# Minibinder design against Sporocytophaga ferredoxin

Target, ferredoxin from Sporocytophaga: MVNQDELIEILSACSVVCKKCAAACLMENNFEKYSICARLNLDCAGITNITGELSVRGSAVLYKQLEVCIEICRLCAEECENHPEIPLCKSCAEICYRCQRDCESYNHQHSI

Starting binder, 63 residues: SSWLRRARRKAREHLRSARARYRRIRASGSGSPASRRELRRIARLMELLRPILRMIEALEDAA

Predicted structure:
């Protein structure tokens, strides 16, 4: 069971980790190999941030936004798994999967 | 932090390299399909690099 404070906390943490992972992708000499990973992490960072803001405001569109957030977290986590040579990608995949699960749980509990 | 400073320097390096190559292809005057594809590819890379650089700078400022 995930409450609002826990949801906001995981969204914020995921956003920060995705920002760092996007930066880590660019630190590679052949960074173009990681361009998809960098883009997904950039998108995930923005989407998780706005989802947190909507949760704080009790937005009428929060539950639709949670569906988008669940999708980007899954895509980002799956892409990060493709790059185990970047240590931050492992941490990023883990937090994105956790964020996905917490968003799913919250959405299920409150969308009735 | 030293990691964020390294990330900023690397991102700036990548952006500068992409922009220099873009300018060289433009200066060559070639209008070939291959040249146009390469210019579009580099433009998309710069569109990725710029927001990530801004993000790194924001993280560095908050530290």
């Amino acid at each position: 069971m995930v409450n609002q404070d826990e949801l906001i906390e995981i969204l914020s943490a995921c956003s920060v980790v995705c920002k760092k992972c996007a930066a880590a992708c660019l630190m590679e000499n052949n960074f173009e190999k990681y361009s998809i990973c960098a883009r997904l992490n950039l998108d995930c960072a923005g989407i998780t941030n706005i989802t947190g803001e909507l949760s704080v405001r009790g937005s009428a569109v929060l539950y639709k936004q949670l569906e988008v957030c669940i999708e980007i977290c899954r895509l980002c986590a799956e892409e990060c798994e493709n790059h185990p040579e970047i240590p931050l990608c492992k941490s990023c995949a883990e937090i994105c999967y956790r964020c996905q699960r917490d968003c799913e749980s919250y959405n299920h509990q409150h969308s009735i | 932090s030293s990691w964020l400073r390294r990330a900023r320097r690397k991102a700036r390096e990548h952006l500068r390299s992409a922009r220099a190559r873009y300018r060289r292809i433009r200066a060559s005057g070639s209008g070939s399909p291959a040249s146009r594809r390469e210019l579009r590819r580099i433009a998309r890379l710069m569109e990725l690099l710029r927001p990530i650089l801004r993000m790194i700078e924001a993280l560095e400022d908050a530290a």

All structures and binding outcomes here were predicted, and none came from experiment.

## 1. A7V and L49W

Under the A7V and L49W variant, predicted interaction with the target was strongly disfavoured. Binder A7 in helix 1 had rested against target M27, and L49 in helix 2 against target L26 and F31. The variant could not be placed reliably, leaving crowding as only a possible cause. The starting design remained the current lead.

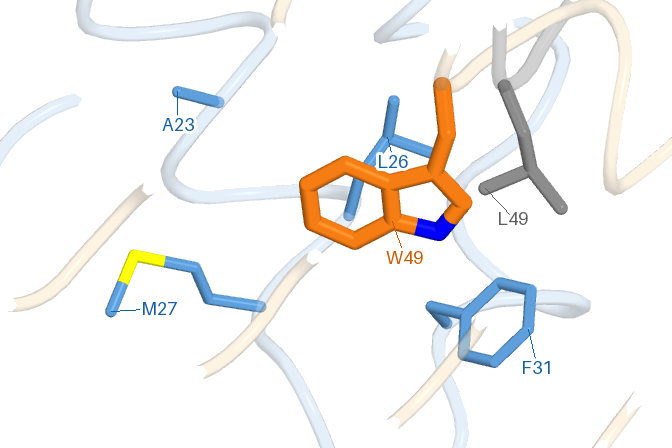
L49W beside target A23, L26, M27 and F31, with the old side chain gray, the new one orange and target residues blue. Here and below, any dashes link polar atoms that lie close in one sampled model; a bond that most other predictions lack is treated as absent in the text.

## 2. R6P and L48F

R6P with L48F was a loss for predicted binding. In helix 2, F48 kept leucine's contacts with target S35, A38 and R39 and added L26 and F31. Position 6 still grazed target M27, but binder W3 lost target A24, M27 and L88. Proline may have distorted helix 1, although neither change was tested alone. Both were dropped.

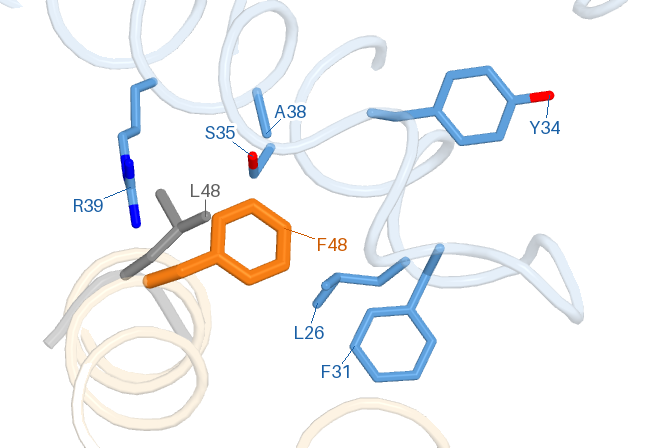
L48F among target L26, F31, Y34, S35, A38 and R39.

## 3. L59M

The effect of L59M on computed binding, judged against the current lead, was an improvement. Both side chains lay against target K19 from late in helix 2, so no new partner explained the gain. Flexible methionine may have fitted better along the lysine's hydrocarbon stem. This variant became the current lead.

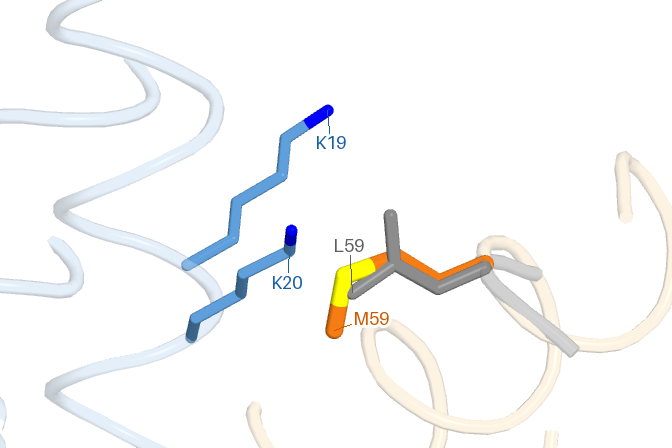
L59M near target K19 and K20.

## 4. H14F and M55L

H14F with M55L amounted to a large downgrade in modelled binding. Binder H14, in helix 1, had hydrogen-bonded to the backbone of target L26 and E28 and touched F31. Phenylalanine cannot form those bonds and met only L26. Binder L55 kept target K19 and added L42. The missing bonds were the likelier cause, and neither change was kept.

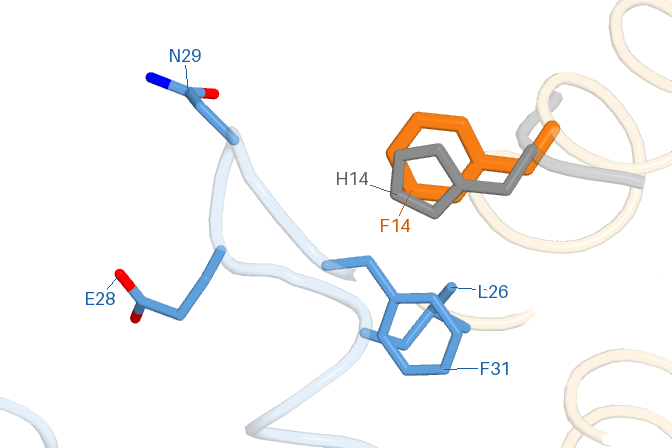
H14F beside target L26, E28, N29 and F31.

## 5. I56S

With I56S, interaction was predicted to be disfavoured. Binder I56 had covered target A23 from helix 2, whereas serine made no lasting contact. Binder I52 and M55 picked up A23, but contacts with target A22, A24 and A38 disappeared. Small, polar serine probably left this nonpolar patch poorly filled, and I56 stayed.

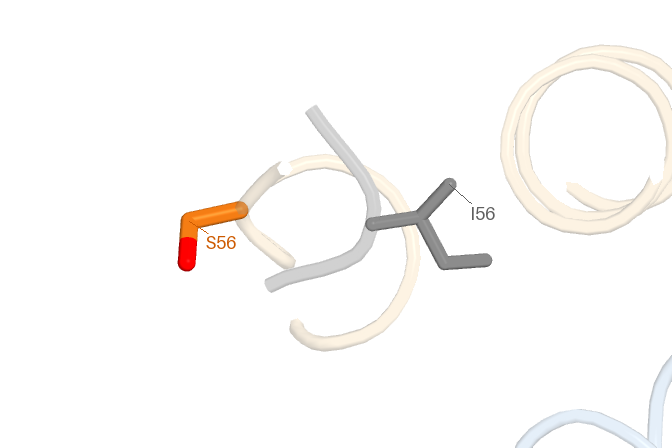
I56S, with the old binder laid onto the new pose and no target residue close enough to draw.

## 6. A18V and I42L

A18V with I42L was a gain for predicted binding. In helix 1, V18 just reached target F31, which alanine had not, while binder position 42 in helix 2 stayed off the interface. The contacts explained little, though leucine's greater helix propensity may have helped. Both changes entered the current lead.

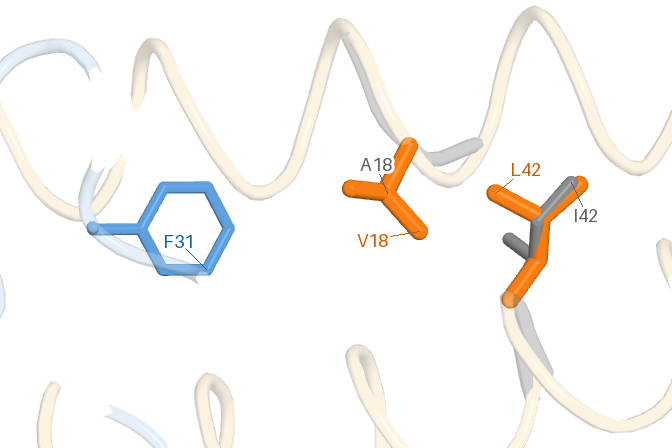
A18V and I42L, with target F31.

## 7. A7D

The modelled effect of A7D on binding was a sharp reduction. Aspartate still met target M27, but placed a charge against a nonpolar side chain. Binder W3 lost target K20, A23 and A24, while binder A11 and H14 gained M27, suggesting that helix 1 had shifted. A7 was retained.

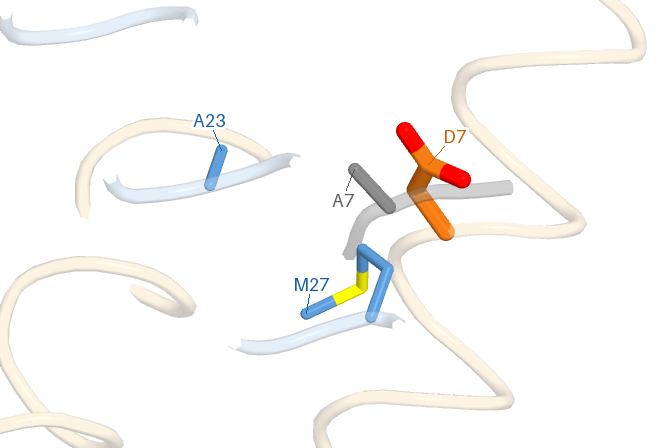
A7D next to target A23 and M27.

## 8. I52D

I52D represented a major downgrade in expected binding. From helix 2, I52 had nestled among target A22, L26, A38 and L42. The variant gave no trustworthy binding arrangement, plausibly because burying a carboxylate in that hydrophobic patch would cost its hydration with nothing in return. The change was discarded.

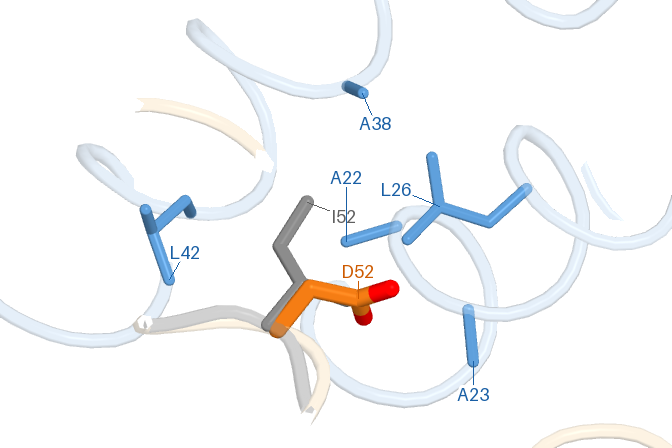
I52D laid onto the earlier design's pose, among target A22, A23, L26, A38 and L42.

## 9. W3F, K10R, A11G and A63E

Under W3F, K10R, A11G and A63E together, predicted interaction was favoured. The smaller F3 ring kept target A23 and A24 but gave up K20 and L88. R10 preserved contact with target M27 and the hydrogen bond to N29. G11 still skimmed target L26, and terminal E63 stayed clear.

Binder A7 gained target A23, H14 gained L26 and L48 gained F31, while L49 lost L26. Helix 1 may have settled more snugly, but no single change could be credited. All four were carried forward.

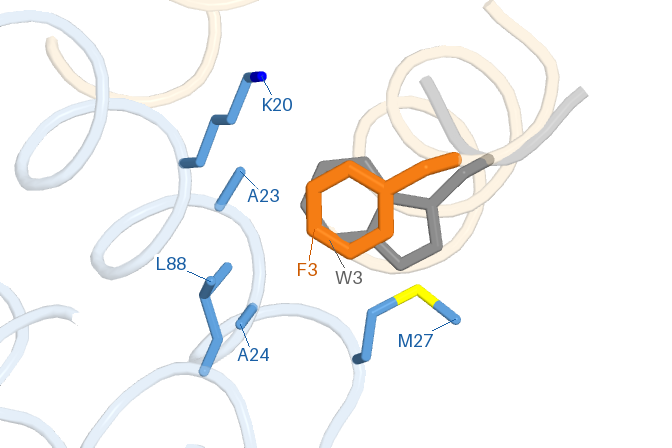
W3F beside target K20, A23, A24, M27 and L88.

## 10. A7I, H14Q, P51V and M59Q

The combination of A7I, H14Q, P51V and M59Q was a heavy loss for computed binding. I7 added target L26, but binder F3 lost target A23 and A24. Q14 kept the backbone hydrogen bonds and added one to target F31, yet made less side-chain contact than histidine. V51 still met target L42, and Q59 only brushed target K19. Lost packing may have outweighed the added bond, and the set was dropped.

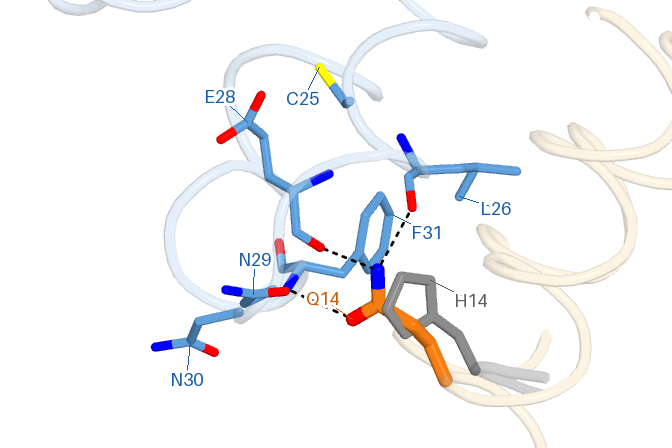
H14Q among target C25, L26, E28, N29, N30 and F31.

## 11. E13R

Judged against the current lead, the predicted effect of E13R on binding was about neutral. Neither side chain engaged the target from this helix 1 position, which probably explained why reversing the charge mattered so little. E13 stayed.

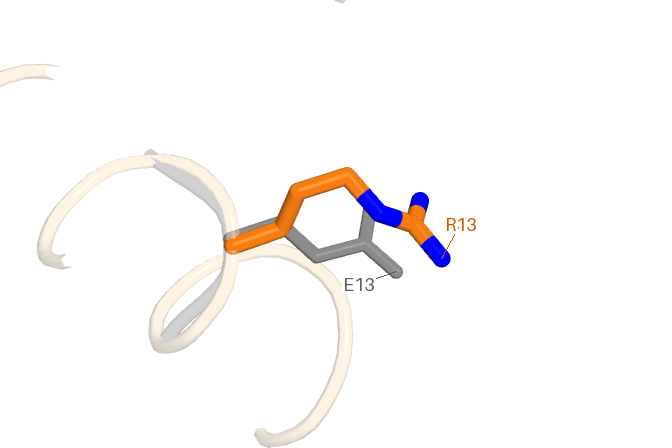
E13R, with no target residue near enough to draw.

## 12. A7V

A7V alone was a downgrade in modelled binding. Valine added target L26 to alanine's contacts with A23 and M27, but binder F3 lost target A23 and A24, and I52 lost A22. As with aspartate and isoleucine, a larger residue here appeared to displace position 3. The current lead kept alanine.

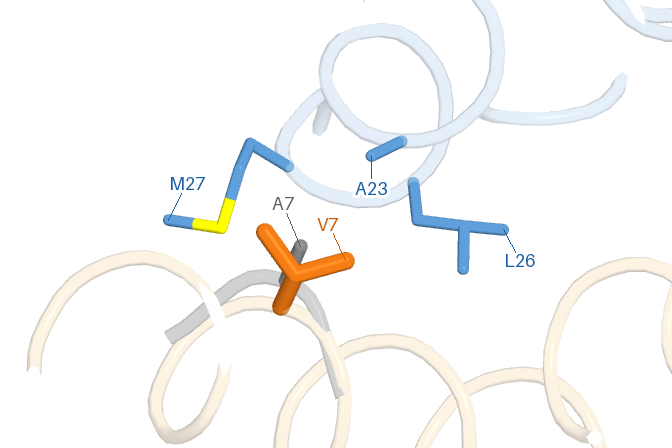
A7V against target A23, L26 and M27.

## 13. P51Y

Under the P51Y variant, predicted interaction was essentially unaffected. Tyrosine touched target L42 from helix 2, as proline had, and binder M55 joined it. Elsewhere, binder A7, R41 and L48 lost packing against target M27, E32 and A38, respectively. The site seemed to have room for a ring without rewarding it, and P51 stayed.

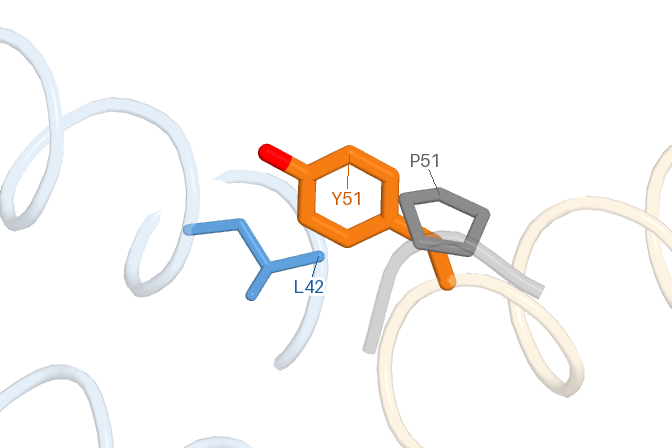
P51Y beside target L42.

## 14. R41K and I52T

R41K with I52T was a loss for expected binding. In helix 2, K41 preserved the salt bridge to target E32 but not arginine's packing against it. T52 kept target A22 and L26 while losing F31 and L42. Poorer hydrophobic filling at 52 would fit step 8, though lysine may have contributed. Neither change was adopted.

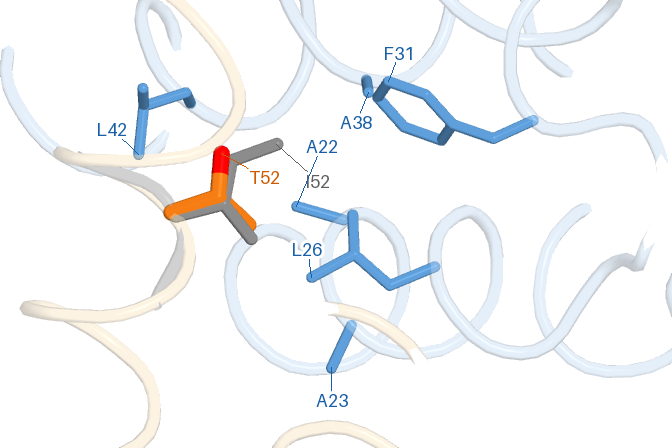
I52T among target A22, A23, L26, F31, A38 and L42.

## 15. P51L and M55I

The computed effect of P51L with M55I on binding was roughly neutral. L51 made only glancing contact with target L42, I55 took over methionine's contact with target K19, and binder A7 lost target M27. Both helix 2 positions appeared to tolerate these nonpolar replacements. The current lead was unchanged.

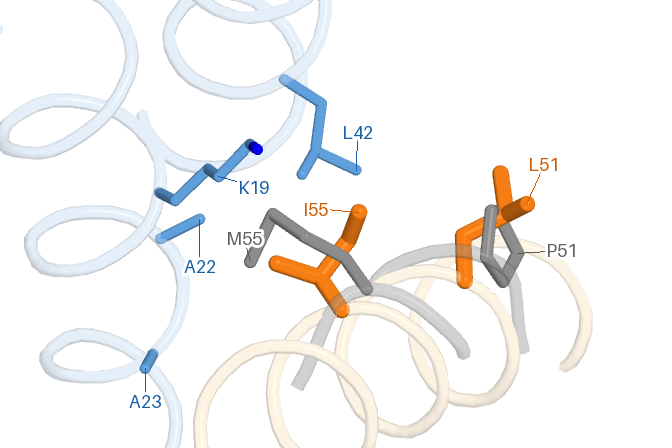
M55I and P51L near target K19, A22, A23 and L42.

## 16. F3Y and A7F

F3Y with A7F came out as a steep downgrade in predicted binding. Y3 hydrogen-bonded to target K20 but left A23 and A24, both of which F7 now touched. Binder H14 also lost packing against target L26 and N29. Bulk at position 7 may again have unseated helix 1, though tyrosine's role was not isolated. Both were dropped.

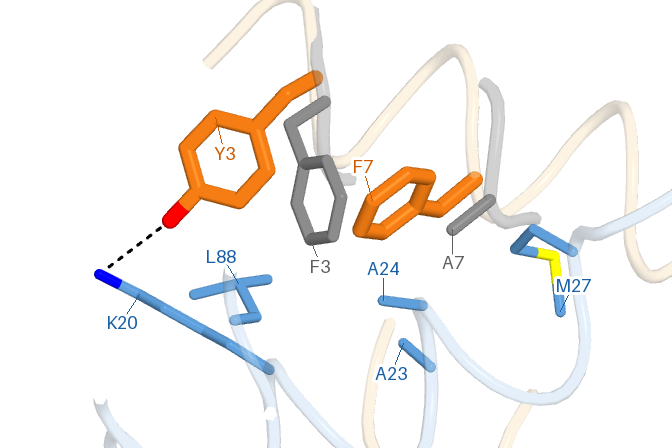
A7F and F3Y beside target K20, A23, A24, M27 and L88.

## 17. L49F

With L49F, modelled interaction was disfavoured. Phenylalanine kept target F31 and added L26, but binder H14 lost its hydrogen bond to the L26 backbone, and R6 and A7 lost target M27 and A23, respectively. The ring probably crowded helix 1, as tryptophan may have in step 1. L49 was retained.

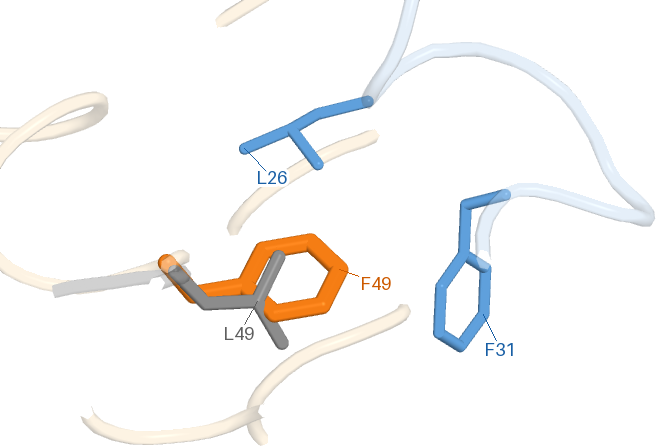
L49F against target L26 and F31.

## The final design

The best design came from step 9 and carried W3F, K10R, A11G, A18V, I42L, L59M and A63E. Its predicted binding was far better than the starting design's, with a confidently modelled interface.

Final binder: SSFLRRARRRGREHLRSVRARYRRIRASGSGSPASRRELRRLARLMELLRPILRMIEAMEDAE

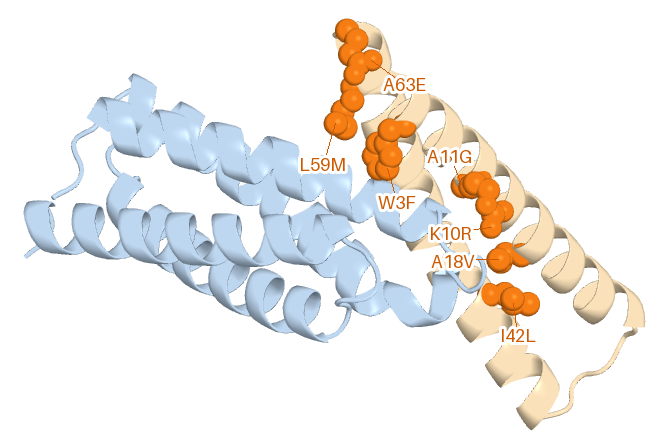
The final complex, with the target pale blue, the binder pale orange and side chains that differ from the start as orange spheres.

## What the target wants

The predictions favoured two helices covering the nonpolar surface around target A22, A23, L26, M27 and F31. In binder helix 1, that meant a small alanine at 7, leaving room for F3 against target A23 and A24. Histidine at 14 combined ring packing with hydrogen bonds to the backbone of target L26 and E28, while R10 bonded to target N29.

In helix 2, the preferred side chains were aliphatic: L45, L48 and L49 around target F31, I52 in the central hydrophobic patch, and I56 over target A23. Methionine at 59 suited target K19, and R41 supplied a salt bridge to target E32. Binder positions 13, 51 and 55 appeared more tolerant.

The models argued against charge or bulk at binder position 7, polar residues at 52 and 56, and aromatics at 49. Replacing H14 also looked risky, though it was only tried alongside other changes. A larger side chain's new contacts often came at the expense of helix 1's existing ones.